The target is a NUDIX domain-containing protein from Actinopolymorpha.

Target sequence: MVENGCVAAIERVRSGRRYHVLPGGQLEPGEDYPHAAVREAAEELGVDVRIDGLVAVVRFRGREQHYFLARSTGGTFGTGDGPEMGSPVDSDSGSYRAVWLPTDSLLTADLRPRPLAERLQKCASRSSFEALLAGPLVIHEHPADL

Starting minibinder sequence: MSSEDDYLDPEFRAENPGAEFDLFLKALPASGPDDHEELVEEMFAEMEATAEREGIDLDEFLSFDALEDLDEAEAVAFYLNFFRYVEEQ

The two are predicted to dock like this:
């Protein structure tokens, strides 16, 4: 069924909308970006990871969101027990569920942020994803210049 | 049913070596107690001004009540989607 592979995501069902986000979250005090990504992978997905490198940065109002390519080094996908993973679908926060999205369906699944989803769906393979490490995608608050 | 769950299982991944299973992870800056509210206020004001200028009914495009409840990554993603929608009009 899945010919090109899958990308890990968090399915969000909130306020009658279903979309997807990439796993991860905020830095804790004293934490740098790669360590936060590793910690969040354990919390949200239940997997241990090694960071391969930066593939995208979202820049907004002087703040940056960092997106990394990673590889699994252990754990069991879908066993994350971070606080949000128990949130009911009918709560204000909505539900969080770890899923694998077919890489050729990232846009259909409304994976966000959309410019990154477009790039990943276009790349469609591990070797193409690794090529992004040489030139990370920079996403600005106005991608189409105003 | 068990086939759908196989994607979530590392053992399934090992049994399907031709299928690529890729991980992309985000990390967001730390925020003070008011940083999110300030971010959402700035985004909303810009989206409102743009929607008025372009003749877009902002409420039809996205649920503004939901914007305040989103984390920074999701809120910024809605913002980016809005401006992409504007570009496509």
């Amino acid at each position: 069924m899945v010919e090109n592979g899958c990308v890990a995501a968090i399915e969000r069902v909130r306020s009658g909308r279903r979309y997807h986000v990439l796993p991860g979250g905020q830095l804790e005090p004293g934490e740098d970006y790669p360590h936060a990504a590793v910690r969040e992978a354990a919390e949200e997905l239940g997997v241990d990871v090694r960071i391969d490198g930066l593939v995208a940065v979202v820049r907004f109002r002087g703040r940056e969101q960092h997106y990394f390519l990673a590889r699994s080094t252990g754990g069991t996908f879908g066993t994350g027990d971070g606080p949000e993973m128990g949130s009911p679908v009918d709560s204000d926060s909505g539900s969080y569920r770890a899923v694998w999205l077919p890489t050729d369906s990232l846009l259909t699944a409304d994976l966000r942020p959309r410019p990154l989803a477009e790039r990943l769906q276009k790349c469609a393979s591990r070797s193409s994803f690794e090529a992004l490490l040489a030139g990370p995608l920079v996403i600005h608050e106005h991608p189409a210049d105003l | 049913m068990s086939s759908e769950d196989d994607y979530l299982d590392p053992e399934f991944r090992a049994e399907n070596p031709g299928a690529e299973f890729d991980l992309f992870l985000k990390a967001l800056p730390a925020s003070g107690p008011d940083d999110h509210e300030e971010l959402v206020e700035e985004m909303f004001a810009e989206m409102e001004a743009t929607a008025e200028r372009e003749g877009i009914d902002l409420d039809e495009f996205l649920s503004f009540d939901a914007l305040e409840d989103l984390d920074e990554a999701e809120a910024v993603a809605f913002y980016l989607n809005f401006f992409r929608y504007v570009e496509e009009q």

All structures and changes in binding described here are computational predictions, untested by experiment.

Round 1 makes the substitutions L8N, F24I and L28T in the starting binder, the first template. L8 touches target V99 and W100, while on the binder's strand F24 sits among hydrophobic target residues, including V7, L22 and F129, and L28 lies against target G25, Q26 and Q65. The variant ranks worse and is set aside. The binder shifts, I24 loses target V7, and T28 packs only against target Q65. Smaller side chains may fill these sites less well.

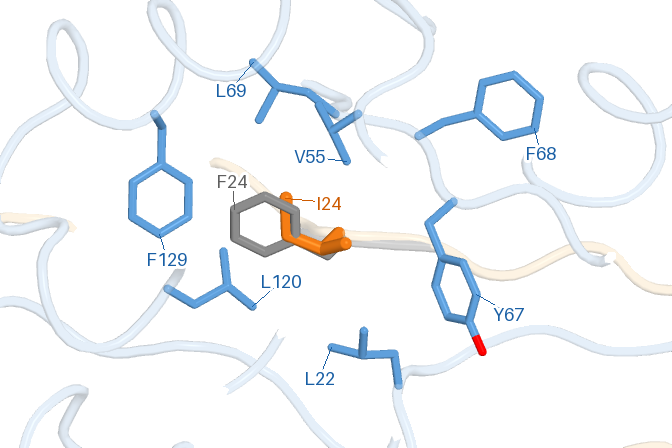
F24I, with the old side chain gray, the new one orange, and target residues including L22, V55 and F129 blue. The close-ups each come from a single predicted structure, whose polar contacts are dashed; the text counts only contacts that most of the models share.

Round 2 tries L23Q, L70F and L80V. Strand residue L23 contacts target A70, R71, S72 and W100, loop residue L70 touches target R14, and L80 in helix 5 meets target E141. This design ranks far worse. It cannot be placed reliably on the target, so contacts offer no explanation, though burying a polar glutamine could be costly.

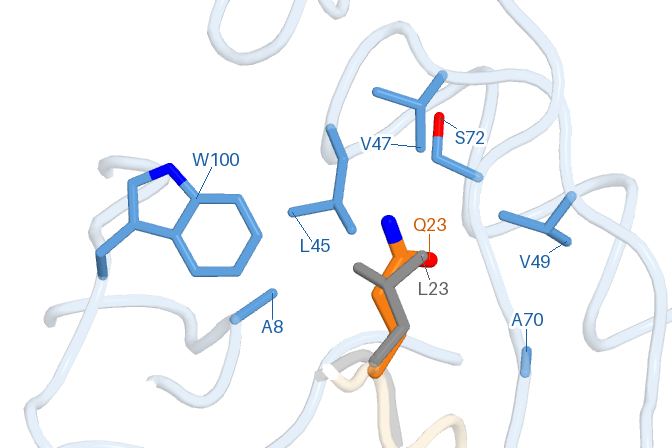
L23Q beside target A70, S72 and W100.

Round 3 combines F21G, L62V and F83V. F21 on the strand rests against target C6 and W100, loop residue L62 has no lasting contact, and F83 in helix 5 touches target H142. The result ranks better and becomes the template. G21 only grazes its former partners, V62 still has none, and V83 meets target P143. These contacts do not explain the gain, and no single substitution can take the credit.

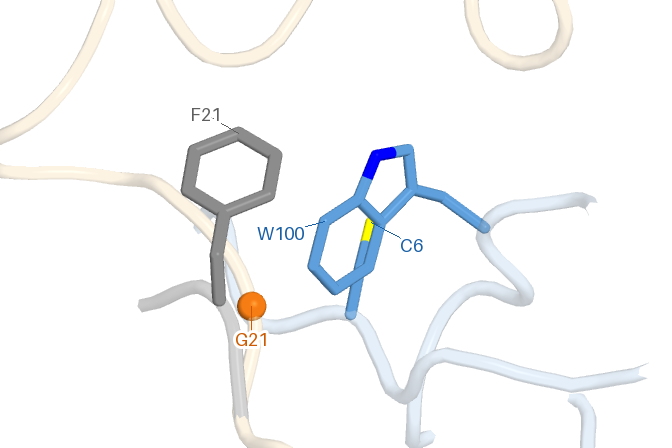
F21G next to target C6 and W100.

Round 4 introduces E20F, A27V and N81S. In this template E20 has no stable partner, and N81 brushes target R112 and R114. Strand residue A27 touches target Y33 and pairs its backbone with target H66. The variant ranks far worse. F20 reaches target C6, S81 bonds to the backbone of target R114, and V27 adds target L27, A36, A37 and F68. However, binder P29 and A30 let go of target R63, suggesting that bulk at position 27 displaces the following loop.

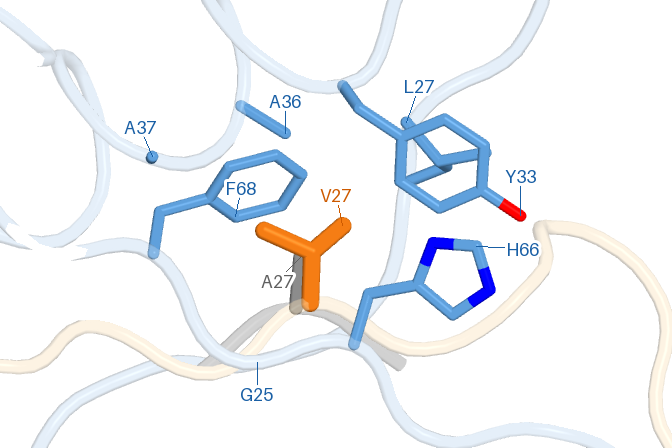
A27V among target Y33, A36, A37 and F68.

Round 5 tests R13I, K26S and A27D. R13 in helix 2 lies on target W100, and A27 on target Y33. K26 packs against target G24 and Y67 and hydrogen-bonds to the backbone of target L22. The ranking is far worse. Although I13 adds target P102, S26 loses target L22 and G24, and D27 puts a charge against target L27 and Y33. Thinner packing and a poorly solvated carboxylate are both plausible causes.

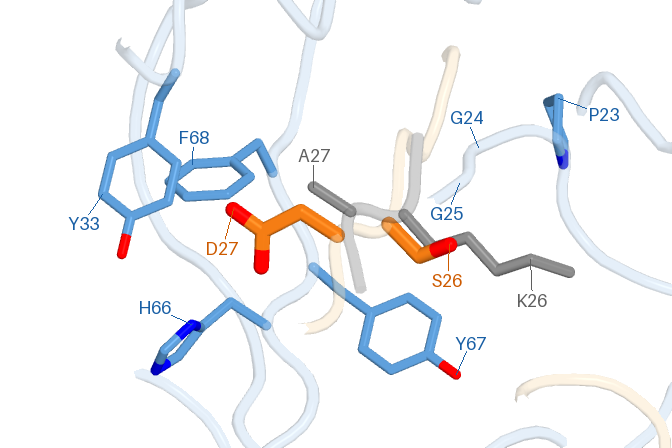
K26S and A27D with target G24, Y33 and Y67.

In round 6 the substitutions are L39M, D69E and E74D. L39 in helix 3 covers target F60 and R61, and D69 skims target R14. E74 in helix 5 forms a salt bridge with target R12, a hydrogen bond with Y19 and a contact with V21. Together they rank far worse. The binder moves, M39 keeps only target F60, and neither new acid holds a contact. Aspartate is probably too short to stand in for E74 despite its identical charge.

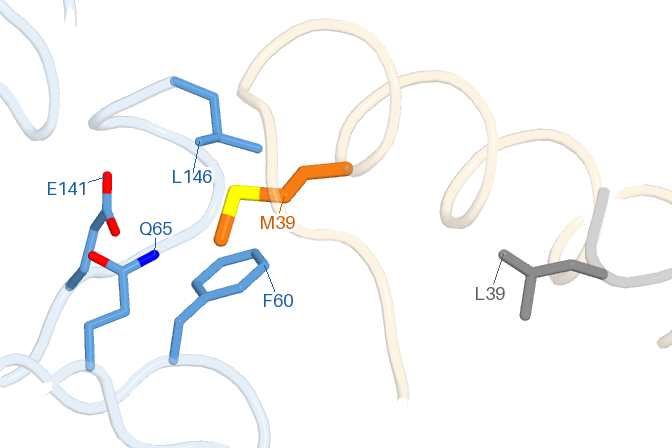
L39M near target F60, Q65 and E141, with the old binder superimposed on the new pose.

Round 7 brings A66E, F78S and R84D. A66 in helix 4 lightly touches target R14, and F78 has no regular partner. R84 in helix 5 bridges to target E118 while lying against the like-charged target R114. The design ranks about the same, and the template stays. E66 pairs with target R17, S78 remains unengaged, and D84 pairs with target R114 but sits near E118. Reversing the charge seems to trade one attraction and one repulsion for another of each.

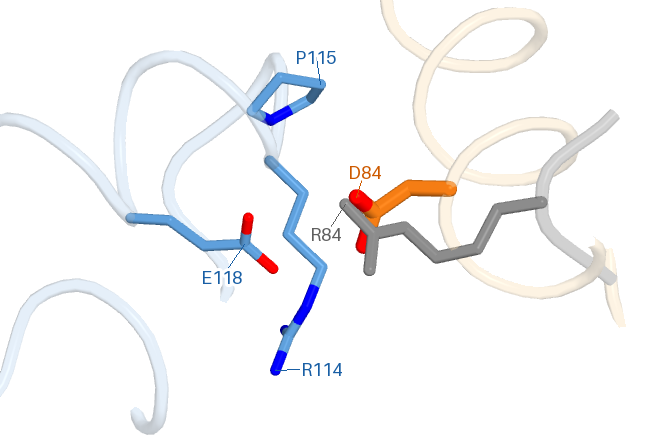
R84D facing target R114, P115 and E118.

Round 8 places three aspartates: L28D, E72D and N81D. L28 lies along target G25, Q26 and Q65, E72 forms a salt bridge with target R63, and N81 is at the fringe of target R112 and R114. This set ranks far worse. D81 gains a salt bridge to target R112 but approaches the acidic D110. D28 hydrogen-bonds to target Q65 but stops packing on G25, and D72 scarcely reaches target R63. The new polar bonds apparently fail to offset these costs.

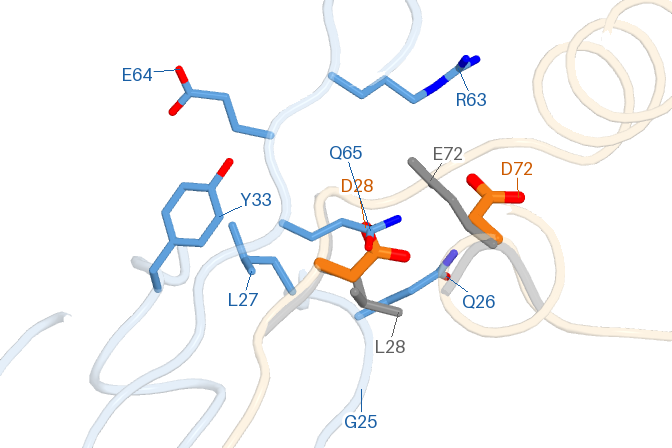
L28D and E72D around target G25, Q26, R63 and Q65.

Round 9 applies A27Y, P29I and D69Y. A27 touches target Y33, P29 just past the strand leans on target R63, and D69 grazes target R14. The variant ranks far worse, and no dependable bound arrangement emerges. Tyrosine may overcrowd the end of the strand, or the loop may need proline's rigidity, but there are no contacts to check either idea against.

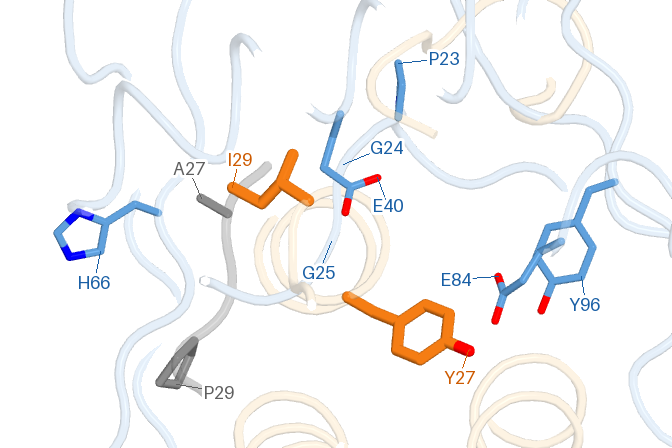
A27Y and P29I overlaid on the template's pose, near target G24, G25 and H66.

Round 10 makes L8F, A27L and Y79E. L8 in helix 1 has faint contact with target R97 and V99, A27 sits by target Y33, and Y79 lies against target F60 and E141. The outcome is a far worse ranking. F8 finds no partner, E79 bridges to target R61, and L27 adds target A36, A37 and F68. As with valine at 27, binder P29 and A30 release target R63, so extra local packing may again come at the loop's expense.

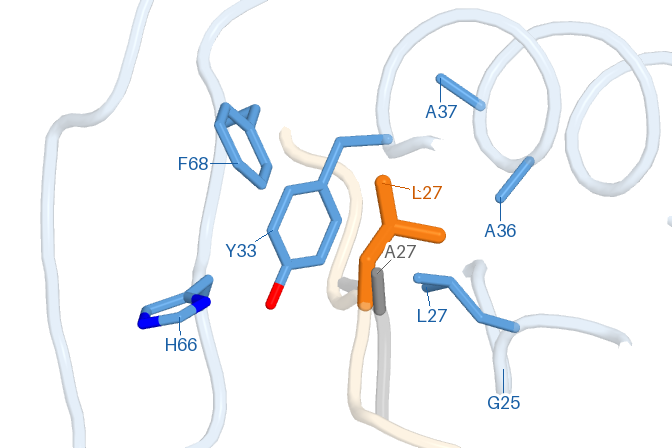
A27L amid target Y33, A36, A37 and F68.

Round 11 joins P29V, A66E and E74S. P29 contacts target R63, A66 brushes target R14, and E74 engages target R12, Y19 and V21. The combination ranks far worse, with no trustworthy placement on the target. Because A66E is tolerated in round 7, suspicion falls on the loss of the proline, the glutamate at 74, or both.

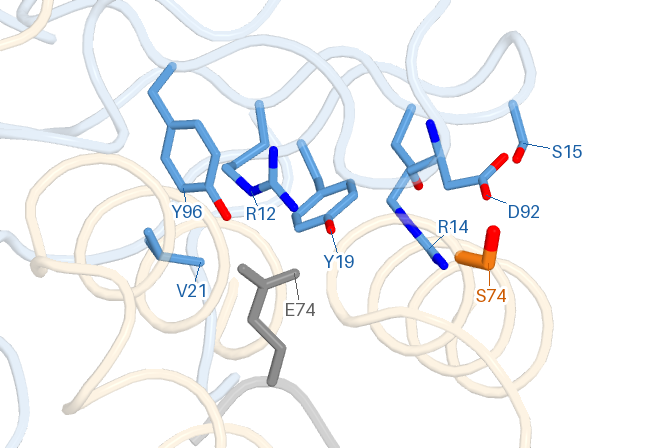
E74S overlaid on the template's pose, with target R12, Y19 and V21.

Round 12 examines F12Y, L39G and E42R. F12 skims target W100, while in helix 3 L39 rests on target F60 and R61, and E42 pairs with that same arginine. The design ranks far worse. Y12 has no lasting contact, G39 gives up nearly all its packing, and R42 sets a positive charge beside target R61, which also loses its bridge to binder E46. Repulsion and lost packing probably loosen this helix.

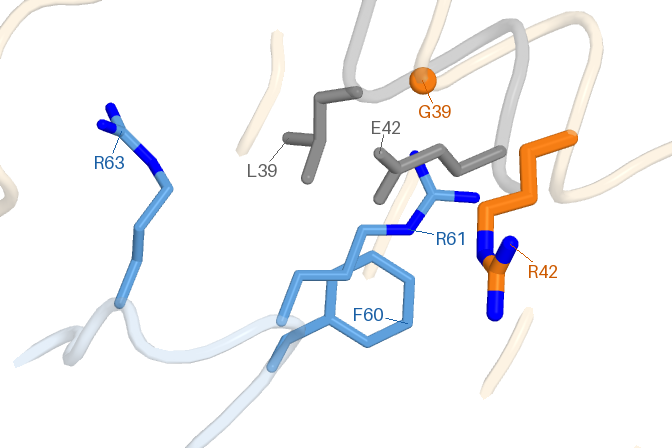
L39G and E42R opposite target F60, R61 and R63.

Round 13 tries A30Q, A66T and A73M. The backbone of loop residue A30 hydrogen-bonds to target R63, while A66 just reaches target R14, and A73 target Q65 and Y67. It ranks far worse than the template. Q30 loses the hydrogen bond, T66 is unengaged, and M73 extends to target G24 and G25. The loop may be less well anchored, or methionine may intrude where the binder's strand already lies.

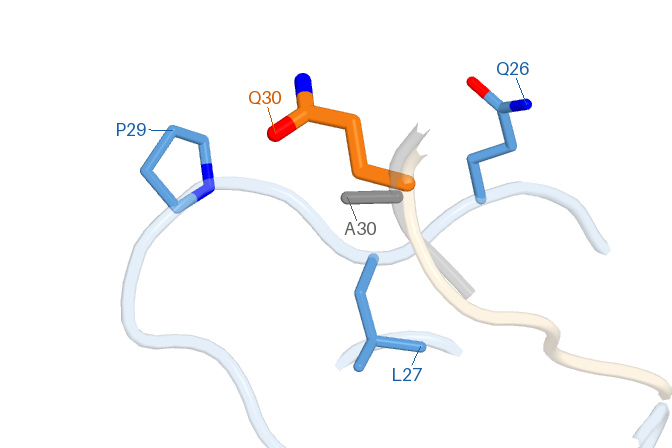
A30Q alongside target Q26, L27 and P29.

Round 14 consists of D22I, P29L and A77L. Strand residue D22 pairs its backbone with target C6 and A8, bridges to R126 and touches F129. P29 meets target R63, and A77 nestles against target R112 and P113. The ranking comes out far worse, and the binder's position is too uncertain to read contacts. A missing salt bridge, a looser loop and crowding at 77 are all possible reasons.

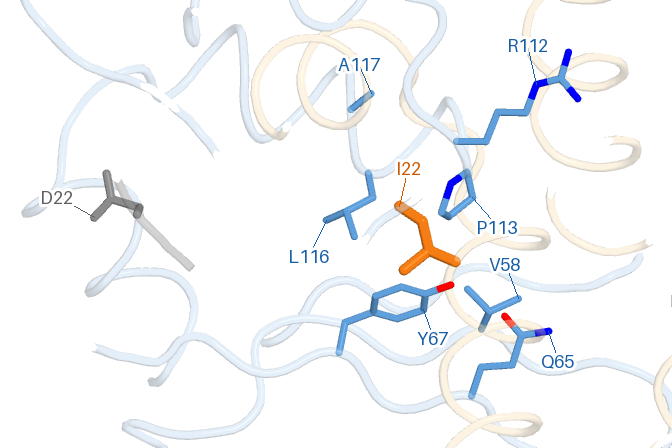
D22I overlaid on the template's pose, with target V58, Y67, R112 and P113.

Round 15 alters the strand with L23V, K26V and L28Y. L23 contacts target A70, R71, S72 and W100, K26 packs against target G24 and Y67 and bonds to L22, and L28 covers target G25, Q26 and Q65. The variant ranks better and is the new template. All three positions keep their backbone pairing. V23 touches only target A70, V26 trades the bond to target L22 for packing on Q65, and Y28 retains leucine's partners. Nearby, binder P29 moves from target R63 to Y33, and binder D35 takes up that arginine. Valine and tyrosine both favor extended strands, which may explain their joint benefit.

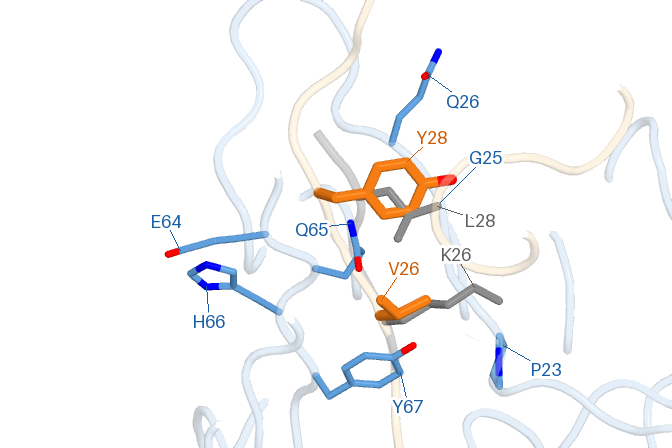
K26V and L28Y against target G25, Q26, Q65 and Y67.

Round 16 tests V23L, V26G and R84A. V23 touches target A70, V26 lies on target G24, Q65 and Y67, and R84 contacts target R114 and P115 and bridges to E118. This design ranks far worse. L23 regains its earlier contacts, G26 keeps only backbone bonds, and A84 loses the salt bridge. Since leucine at 23 served in earlier templates, the flexible glycine is a likelier cause, perhaps together with A84.

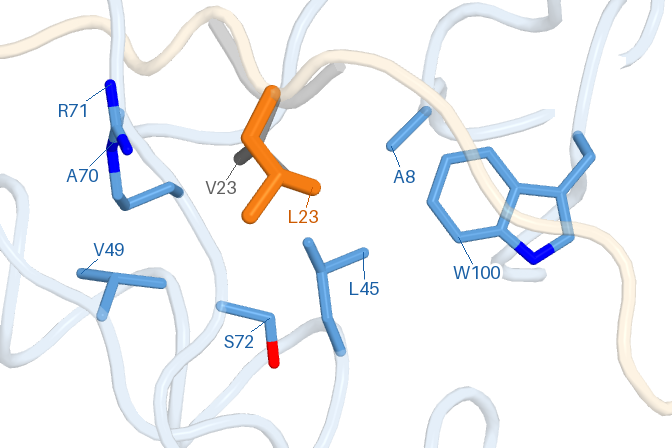
V23L by target A70, R71, S72 and W100.

Round 17 introduces E20N, A66W and E88L. E20 grazes target N4, G5 and C6, the backbone of A66 bonds to target R14, and E88 pairs with target R114 while lying near the like-charged E118. The ranking is essentially unchanged, so the template is kept. N20 pairs its backbone with target C6, W66 adds packing on target R14 and a hydrogen bond to S15, and L88 sheds both charge interactions. These peripheral gains and losses may cancel.

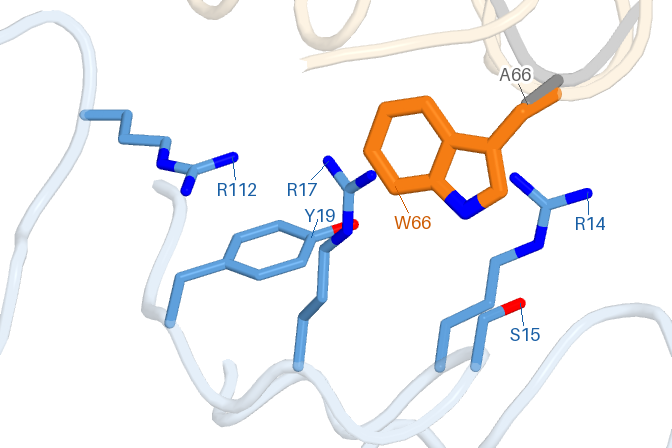
A66W near target R14, S15 and R17.

Round 18 combines L8D, P29V and D69S. L8 rests on target V99 and L101, P29 touches target Y33, and D69 forms a salt bridge with target R14. The result ranks far worse. D8 disengages, S69 makes only a hydrogen bond to target R14, and the binder shifts. V29 now pairs with target H66, as binder A27 does in the template, while D22 loses target A8, R126 and F129. Proline lacks a backbone NH, so replacing it may let the strand slip into another register.

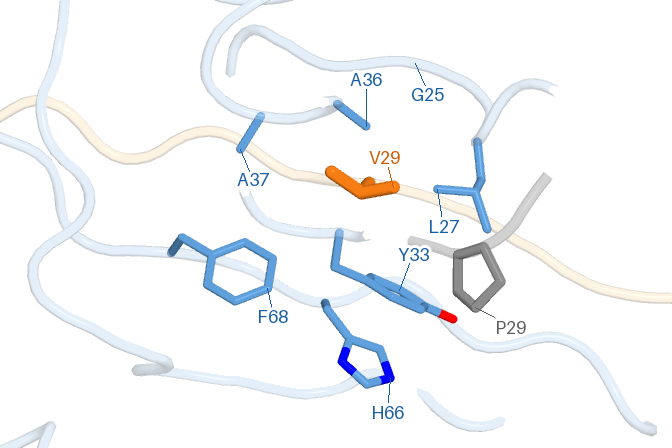
P29V with target Y33, H66 and F68, the old binder superimposed on the new pose.

Round 19 makes L8V, D22E and Y28Q. L8 contacts target V99 and L101, D22 bridges to target R126, and Y28 lies over target G25, Q26 and Q65. The variant ranks worse. Backbone pairing survives, but V8 loses its partners, E22 the salt bridge, and Q28 the packing on target G25. Side-chain length and shape appear to matter even when charge is preserved.

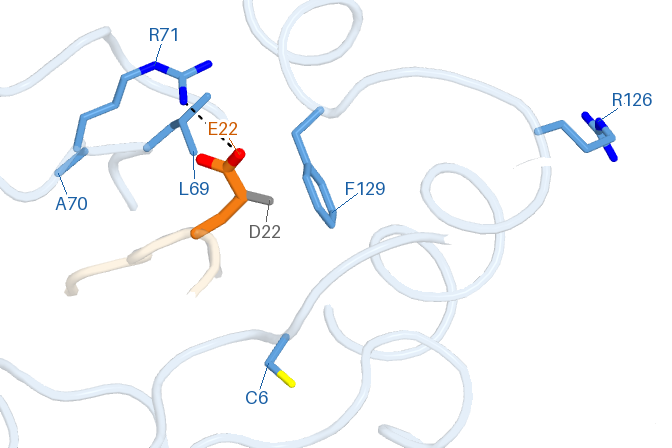
D22E close to target C6, R126 and F129.

The best design overall is the template from round 15, which ranks far better than the start. It carries F21G, L62V and F83V from round 3, along with L23V, K26V and L28Y.

Final sequence: MSSEDDYLDPEFRAENPGAEGDVFLVAYPASGPDDHEELVEEMFAEMEATAEREGIDLDEFVSFDALEDLDEAEAVAFYLNFVRYVEEQ

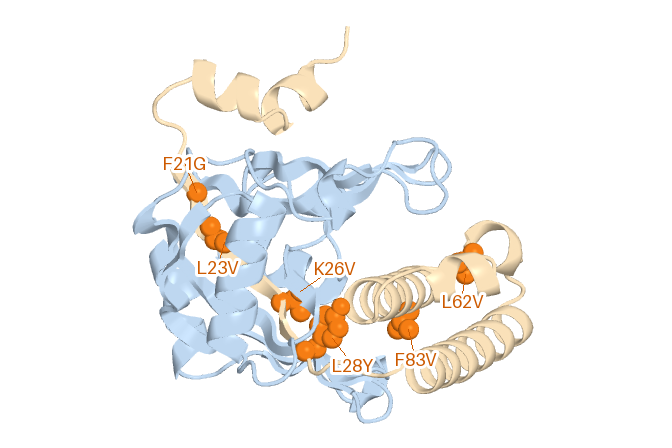
The final complex, with the target pale blue, the binder pale orange, and side chains that differ from the start as orange spheres.

The predictions favor a binder whose strand, residues 22 to 28, pairs with the target's backbone on both sides. Because substitutions come in groups, each positional preference is an inference. Along the strand, the favored pattern is aspartate at 22 for target R126, valine or leucine at 23, large hydrophobic residues like F24 and L25, valine at 26, a small alanine at 27, and tyrosine or leucine at 28 to cover target G25. Proline follows at 29, and every variant that replaces it or A27 ranks far worse.

In the helices, predicted binding favors leucine at 39 against target F60, acidic residues facing target R61, and full-length glutamates at 72 and 74 to reach target R63 and R12. Binder positions 20, 66 and 88 look more forgiving. The predictions argue against enlarging 27, stripping the side chain at 26 or 39, shortening the glutamates, or placing a positive charge beside target R61. New contacts seem to help little when they disturb the strand and the loop that follows it.